An antibody Fv against a Bacillales LSM domain protein

The target is an LSM domain-containing protein from Bacillales, and the sequence used may cover just one domain of it.

Target sequence: MGKKGPICKFLKDYIDNEVTVTLYTGQVVSGKLVKIKDGLVVLLEAEIISPFVAESLTIVKCEDIAIVTIQTSDFNDDDDDDDDD

The binder is an antibody Fv with a heavy chain (HC) and a light chain (LC), each numbered sequentially.

Starting sequences: VH: EVQLQESGPSLVKPSQTLSLTCSVTGDSITSRSWSWIRKFPGNKLEYMGYISGLGRAGYHPSLKSRISITRDTSKNQHYLQLSSVTTEDTATYYCANSMGEYWGEGTLVTVSA VL: DIVLTQSPATLSVTPGDSVSLSCRASQSIVLLLHWYQQKSHESPRLLIKYADTLESGIPSRFSGSGSGTDFTLSINSVETEDFGMYFCQQLYSQIRTFGGGTKLEIK

Computed backbone of the complex, before any changes:
Amino acid sequence: MGKKGPICKFLKDYIDNEVTVTLYTGQVVSGKLVKIKDGLVVLLEAEIISPFVAESLTIVKCEDIAIVTIQTSDFNDDDDDDDDD
Amino acid sequence: EVQLQESGPSLVKPSQTLSLTCSVTGDSITSRSWSWIRKFPGNKLEYMGYISGLGRAGYHPSLKSRISITRDTSKNQHYLQLSSVTTEDTATYYCANSMGEYWGEGTLVTVSA
Amino acid sequence: DIVLTQSPATLSVTPGDSVSLSCRASQSIVLLLHWYQQKSHESPRLLIKYADTLESGIPSRFSGSGSGTDFTLSINSVETEDFGMYFCQQLYSQIRTFGGGTKLEIK
């Protein structure tokens, strides 16, 4: 079921972006996408989103990702000058 | 640009407490995790511990009984305290962000009678 | 505690040589390894992130490889400014320990 699929091929274009992934288990992981390699995705989670006391590097298998959510619009008043080209 | 600067005494007597300050500019200390690292004579690096953006600290087990890392968010500074020092604590002390992208210049602390 | 073992401890080379530095972890750290350079009287400089991602501003003669327990830093055609200490650091645990270092020195 968790076959290596096009999700991680798609995610390669979003390195350094904030992403949210939902696993087939229903678990949700949000953070900055810092690495994709060998069927693995590494997210740097912000402490504000997590109860953890330090920045967390979370490793997720590409085959376990069911849904990817990428924030493409500014829902705060942070402007578009720092956004993607 | 994020910049870090260590400050504190360069000479400490055995059994005293070593106290150092890391001053951070260009970023809020609440936005990421920060680490203290030291380099011994002989070019060995030791990871000492961290303080998170929420103010929680974690320590290397070998130092856990003697180390404290704290902060003052209004000054944008974090602090290292190492108690009961011996000559084996002589080292150059660095602060850095925990991902290792930005480092202070380091400060040599000598523990000597 | 995750132990990183770097080898060799010292590597003596002539500028222009190509070299490889080893870092071995006591358990799998997947790809969560950084490489640093430290020259005399300088702070460490991040070279390689996550096993093989070159940090911005680092010359392309530096490269990283490996995953799991065995990692390599390669320098293609060593330049005189490359001499100094090289450290690996694991980011798998929250106590992010360093390897013992490799000294790269002029022969």

The site has two parts. Target strands present the nonpolar V34, L40, V42, L44, L57 and I59 alongside the basic K35 and K37, and a target loop runs from P51 to S56, with E47 nearby. Initially the LC covers most of the strand surface, while the HC meets E47 and the loop and reaches L57. All structures and outcomes here are computed, and none has been tested by experiment. Each candidate is made from, and compared with, the parent sequence, meaning the best design so far.

(1) HC L54D with HC M99N gives a far poorer predicted binder, and both swaps are dropped. In the parent, HC L54 rests against target E47 and hydrogen bonds to it through the backbone, while HC M99 in CDR-H3 lies on target L57. The candidate cannot be placed reliably, so its contacts are unknown. Aspartate may be repelled by E47, and asparagine is probably a poor partner for a leucine.

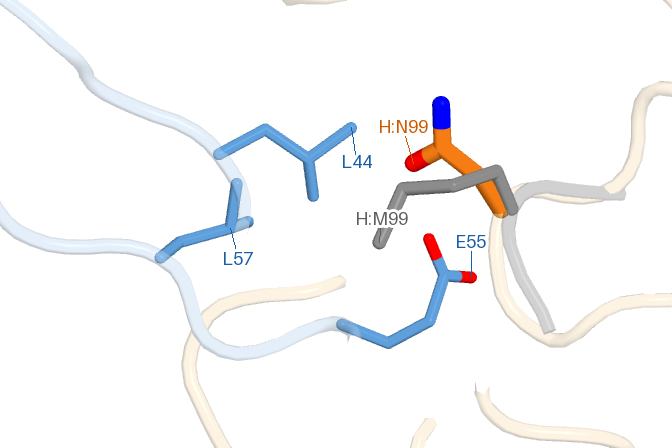
HC M99N near target L44, E55 and L57, with the old side chain in gray, the new one in orange and target residues in blue. Each close-up shows one of several predicted models, with close polar atoms joined by dashes; the description keeps to bonds found in a majority of the models.

(2) The candidate carrying LC Y50W and LC T53W underperforms in silico by a wide margin, leaving the parent sequence in place. Both positions lie in CDR-L2, where Y50 fits against target V34, K35 and L57, and T53 hydrogen bonds to K35. No dependable binding geometry emerges. Two large indole rings may crowd this edge of the site, and the threonine hydroxyl is gone.

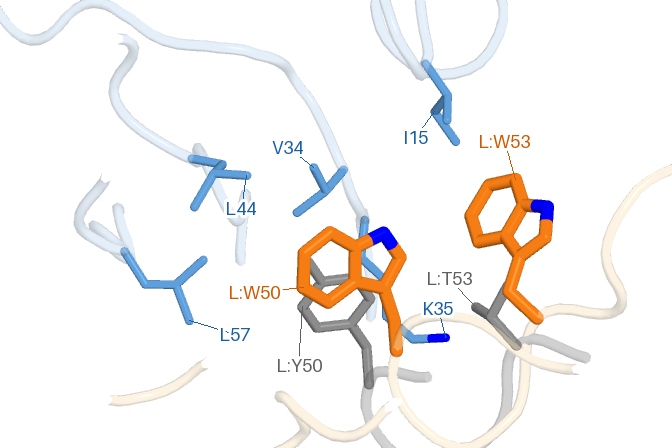
LC Y50W and LC T53W with target I15, V34, K35, L44 and L57.

(3) Combining HC R56S with LC T53R makes a much poorer predicted binder, which is set aside. HC R56 in CDR-H2 originally leans on target V53, a contact that serine may be too short to keep. At LC 53, arginine replaces a hydrogen bond partner of target K35 with a like charge. The modeled placement is uncertain, so both explanations are tentative.

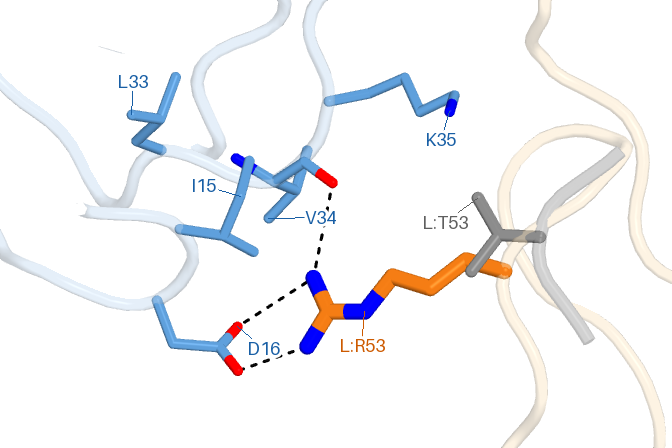
LC T53R with target I15, D16, L33, V34 and K35.

(4) With HC L54F and LC L91M, the candidate underperforms in silico and is not retained. The parent's leucines touch target E47 and, from CDR-L3, target L57. Both replacements are still nonpolar, which suggests that shape matters at one or both positions, but the complex is too uncertain to show how.

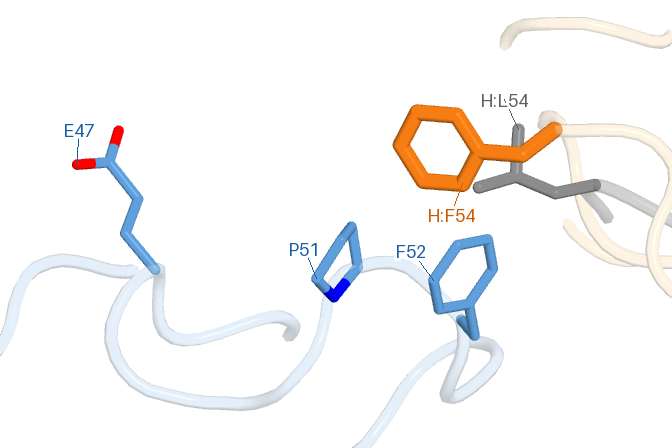
HC L54F with target E47, P51 and F52.

(5) HC S98Y and LC L31M produce a better predicted binder, which becomes the parent sequence. In CDR-L1, L31 touches target K35 and V42, and M31 keeps these while extending to K37 and L40. Its long, flexible side chain plausibly suits a surface of aliphatic residues and lysine stems. HC 98 only grazes target E55 as either serine or tyrosine. Elsewhere, HC S33 trades side contact with E55 for a backbone hydrogen bond, HC S52 moves from target A54 to F52, and LC S67 bonds to target D38. Methionine shows the clearer local change, but neither swap is tested alone.

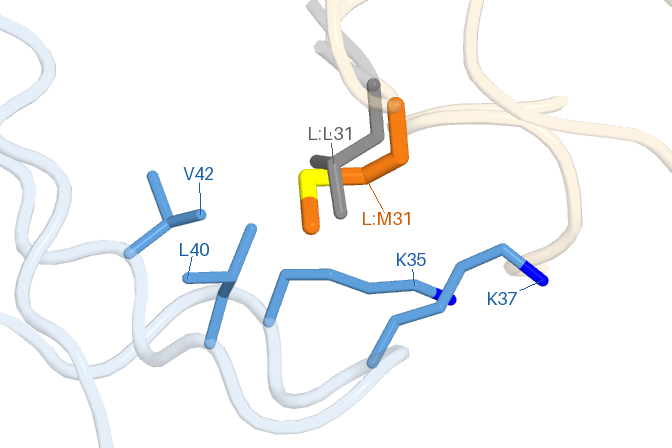
LC L31M with target K35, K37, L40 and V42.

(6) The pair LC V30Y and LC A51D outperforms the parent in silico, and both swaps are carried forward. V30 reaches only target I59, whereas the larger Y30 also covers L40. A51 has no persistent partner, but D51 forms a salt bridge with target K37, joining LC D52, which pairs with the lysines. LC Y50 and framework residue LC G66 gain backbone hydrogen bonds to K35 and K37, respectively, while the M31 contact with K35 and the S67 bond to D38 lapse. Wider nonpolar coverage and complementary charge could both contribute.

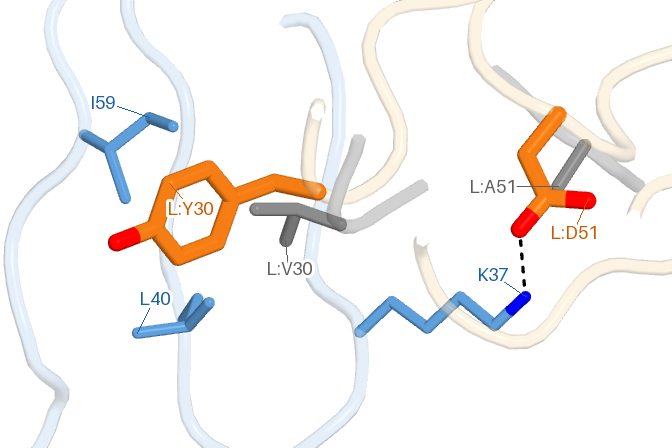
LC V30Y and LC A51D with target K37, L40 and I59.

(7) HC R56W together with LC M31V is a poorer predicted binder, so the parent stands. HC R56, which by now lies against target F52, gives way to a tryptophan touching P51. LC V31 retains target K37 but loses L40 and V42, probably because valine lacks the reach. The backbone bond from LC Y50 to K35 also disappears, although LC S67 regains D38.

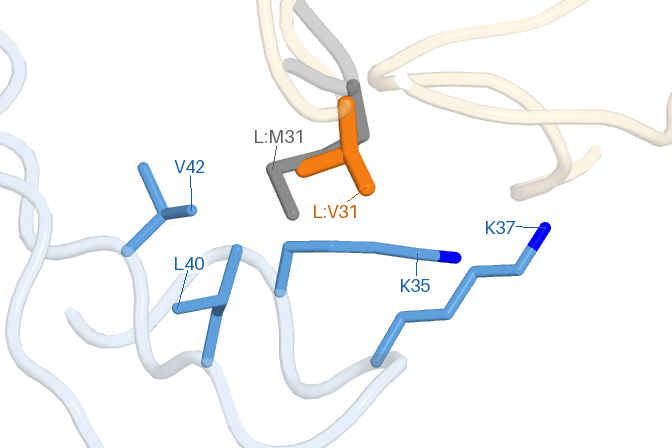
LC M31V with target K35, K37, L40 and V42.

(8) Introducing HC S33V and LC Y50W yields a candidate that underperforms badly in silico and is discarded. In CDR-H1, V33 touches target A54 but lacks the serine's backbone hydrogen bond to E55. LC W50 keeps the tyrosine's neighbors but not its backbone bond to K35. HC M99 and LC L91 both lose target L57, and LC Y30 loses L40. As in candidate 2, the larger ring may disturb the fit, though it again comes with another swap.

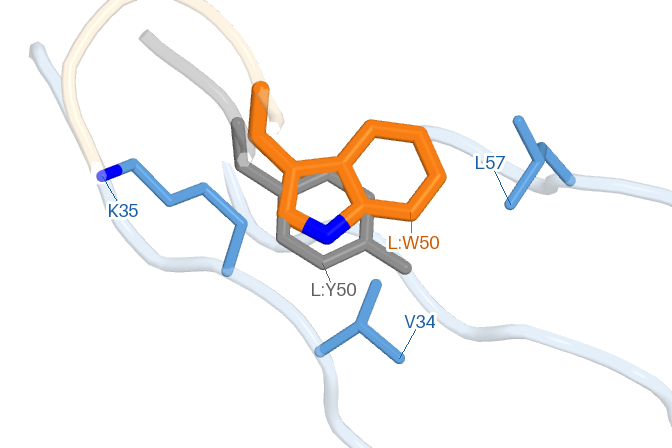
LC Y50W with target V34, K35 and L57.

(9) A far poorer predicted binder results from HC Y50D plus LC T53I, and neither is kept. HC Y50 in CDR-H2 sits against target A54, while the shorter, charged aspartate finds no lasting contact. LC I53 still touches target K35, as M31 now does, but cannot supply the threonine's hydrogen bond. Nonpolar contact with this lysine apparently does not offset the combined losses.

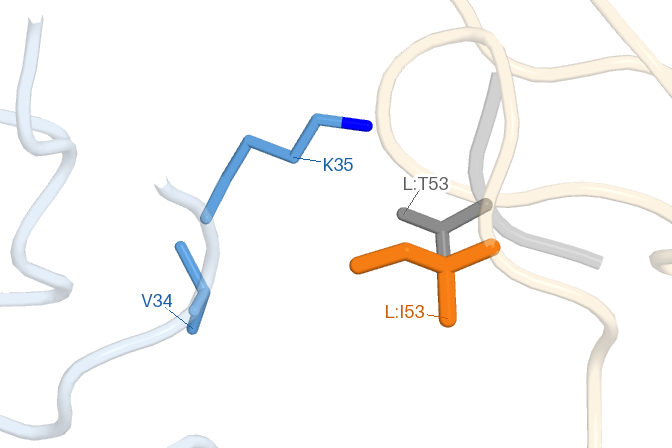
LC T53I with target V34 and K35.

(10) HC S33L paired with LC Q94Y underperforms in silico, and the parent is unchanged. HC L33 preserves the backbone bond to target E55 and adds contact with A54, but HC Y50 loses A54, suggesting that the leucine displaces it. In CDR-L3, Q94 only brushes target F52, V53 and A54, and Y94 is similarly marginal at S56.

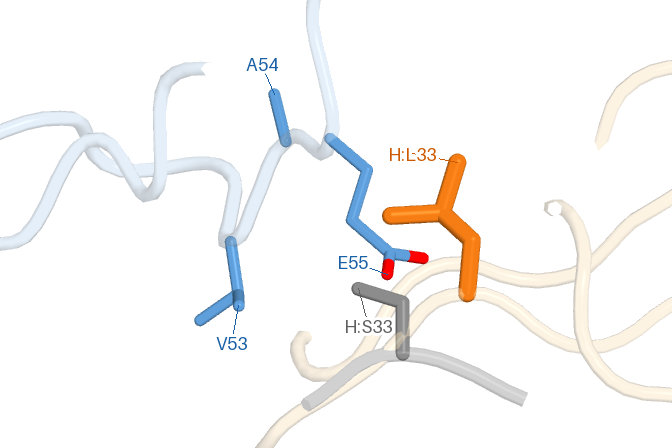
HC S33L with target V53, A54 and E55.

(11) Swapping in HC G53R and LC D51Y makes a much poorer predicted binder, which goes no further. HC R53 gains a salt bridge with target E45, but HC positions 52 to 54 lose their hydrogen bonds to E47, and L54 moves to P51. LC Y51 lies along target K35 and K37 in place of the aspartate's salt bridge to K37. The new ion pair seems insufficient compensation for the polar interactions removed on both chains.

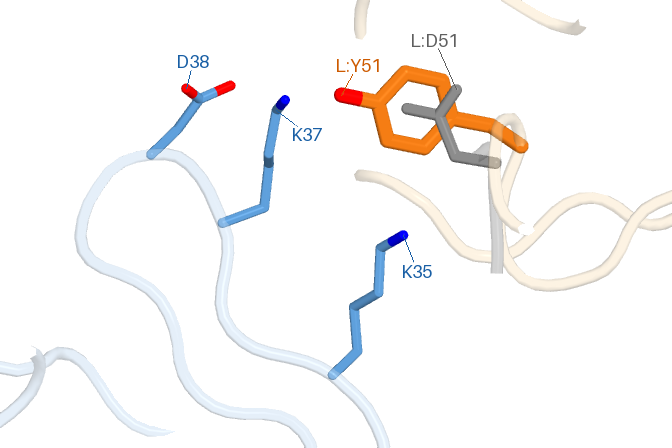
LC D51Y with target K35, K37 and D38.

(12) The candidate with LC M31Q and LC Q94R is a poorer predicted binder and is passed over. Q31 touches target K35 and K37 and hydrogen bonds to the K37 backbone, but gives up L40 and V42. R94 turns a glancing approach to the loop into contact with target V53. Glutamine is nearly as long as methionine, so this result and candidate 7 suggest that LC 31 needs nonpolar character as well as length.

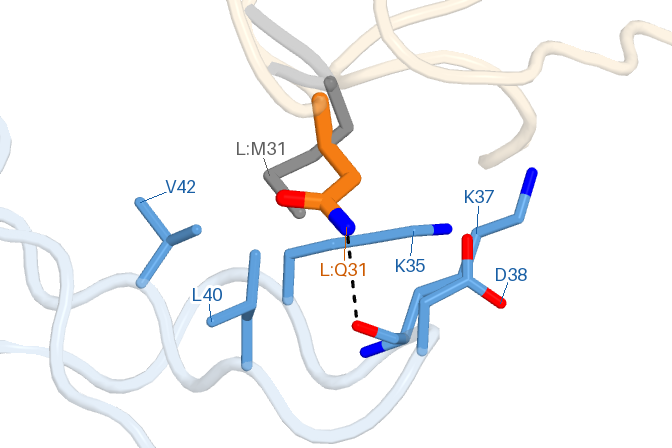
LC M31Q with target K35, K37, D38, L40 and V42.

(13) LC L32V and LC D52Q together underperform severely in silico, so the parent is retained. L32 in CDR-L1 nestles among target V42, L57 and I59, and D52 forms salt bridges with K35 and K37. The candidate has no trustworthy modeled position. A shorter side chain could underfill the nonpolar patch, and neutral glutamine cannot replace the charge pairing.

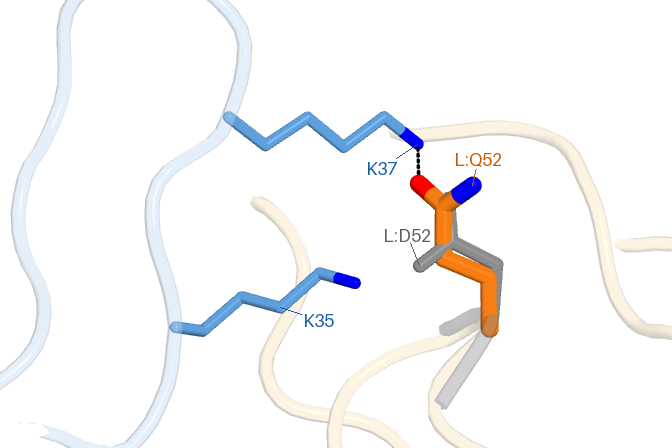
LC D52Q with target K35 and K37.

(14) HC S52R with HC R56Y gives a poorer predicted binder, and the swaps are not adopted. S52 hydrogen bonds to target E47 and touches F52, whereas R52 bonds to S56 and the E55 backbone. Y56 loses the arginine's contact with F52 and finds no stable substitute. The Fv shifts: HC T30 engages target P51 to V53, HC Y50 leaves A54, and HC G53 and L54 lose their backbone bonds to E47. The long arginine may force this less favorable seating.

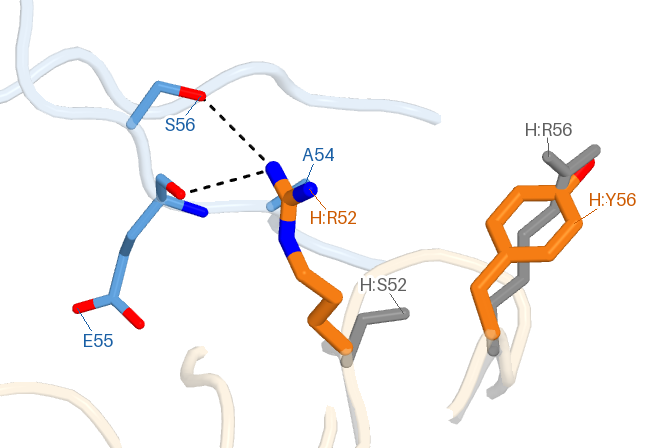
HC S52R and HC R56Y with target A54, E55 and S56, the old binder overlaid on the new pose.

(15) Changing HC Y50Q and LC L32E leads to a far poorer predicted binder, and the parent carries on. HC Q50 only skims target V53 and A54, where tyrosine rests firmly on A54. LC E32 remains beside target L57 and I59 but loses V42, and the LC Y50 backbone bond to K35 is also lost. Placing a carboxylate among nonpolar side chains probably costs hydration without providing a counter-charge.

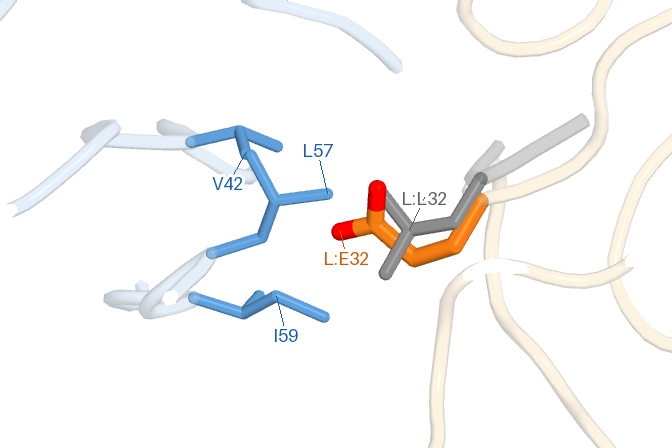
LC L32E with target V42, L57 and I59.

(16) With HC S52N and HC R56N, the candidate outperforms the parent in silico and replaces it. N52 exchanges the serine's contacts with target E47 and F52 for hydrogen bonds to the backbone of P51 and V53. N56 keeps F52 and also bonds to the P51 backbone. HC Y50 gains a bond to the F52 backbone, HC S33 meets A54, and HC L54 moves from E47 to P51, while LC L32 loses L57. Compared with the bulky pair in candidate 14, short amides appear well matched to the loop's exposed peptide groups, although their separate effects are unknown.

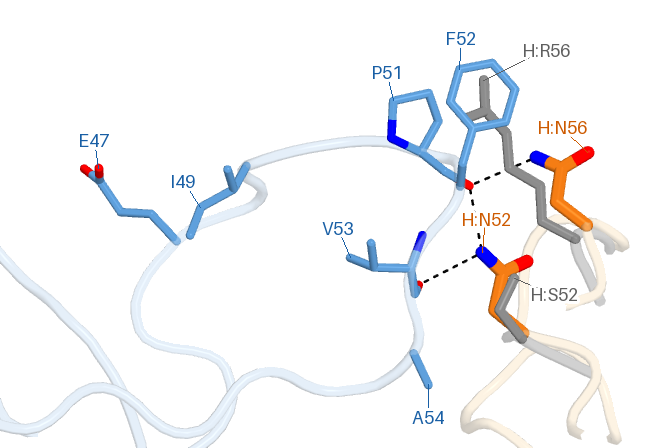
HC S52N and HC R56N with target E47, I49, P51, F52, V53 and A54.

(17) HC R32Q combined with HC S33F underperforms greatly in silico, and both are rejected. R32 has only slight contact with target E55, and Q32 has no regular partner. S33 now touches A54 and hydrogen bonds to E55, including through the backbone, whereas F33 merely skirts V53 and A54. HC Y50 loses A54 and its bond to F52, and HC N52 loses its bond to P51. The phenyl ring likely pushes the loop away, and removing a positive charge near E55 may add to the cost.

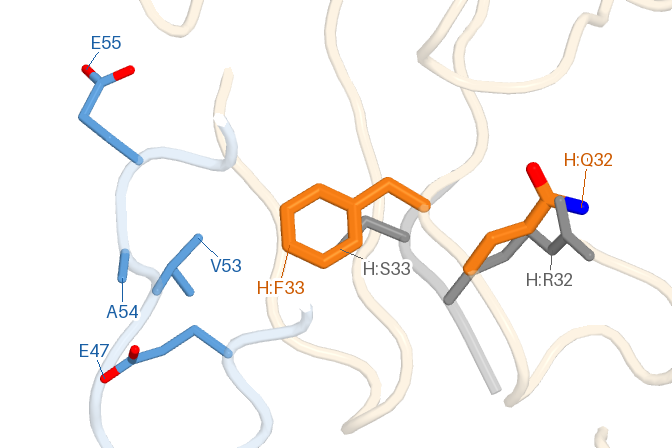
HC S33F and HC R32Q with target E47, V53, A54 and E55.

The best design overall is candidate 16, which carries HC S52N, R56N and S98Y and LC V30Y, L31M and A51D. It is a far better predicted binder than the starting Fv, and its interface is modeled with confidence.

Final sequences: VH: EVQLQESGPSLVKPSQTLSLTCSVTGDSITSRSWSWIRKFPGNKLEYMGYINGLGNAGYHPSLKSRISITRDTSKNQHYLQLSSVTTEDTATYYCANYMGEYWGEGTLVTVSA VL: DIVLTQSPATLSVTPGDSVSLSCRASQSIYMLLHWYQQKSHESPRLLIKYDDTLESGIPSRFSGSGSGTDFTLSINSVETEDFGMYFCQQLYSQIRTFGGGTKLEIK

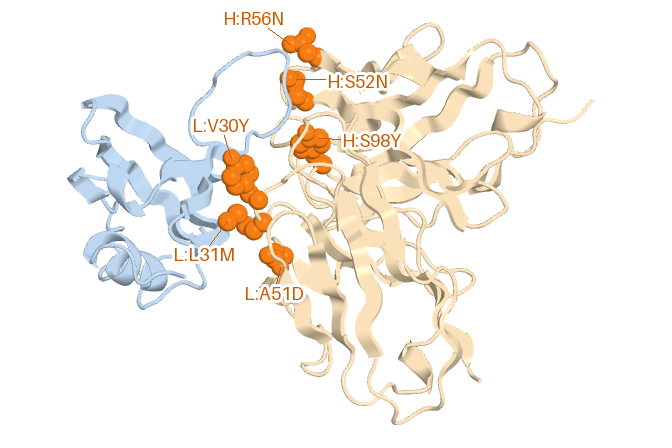
The whole final complex, with the target in pale blue, the binder in pale orange and side chains that differ from the start as orange spheres.

Because the swaps come in pairs, preferences at single positions are inferences. On the target strands, the predictions favor nonpolar side chains with enough reach: LC Y30, M31 and L32 over L40, V42 and I59, and HC M99, LC Y50 and LC L91 around L57. Target K35 and K37 are best met by aspartates at LC 51 and 52, a threonine hydroxyl at LC 53 and backbone hydrogen bonds.

At the target loop, the predictions favor compact polar residues, with HC N52 and N56 bonding to the backbone and HC S33 bonding to E55. HC Y50, L54 and Y98 and LC Q94 supply the surrounding contact, and the early bonds from HC L54 and S52 to target E47 appear replaceable. The modeled results argue against larger nonpolar residues at HC 33, loss of the ring at HC 50, tryptophan at LC 50, shorter or polar side chains at LC 31 and 32, and removal of the acidic and hydroxyl groups facing the target's lysines.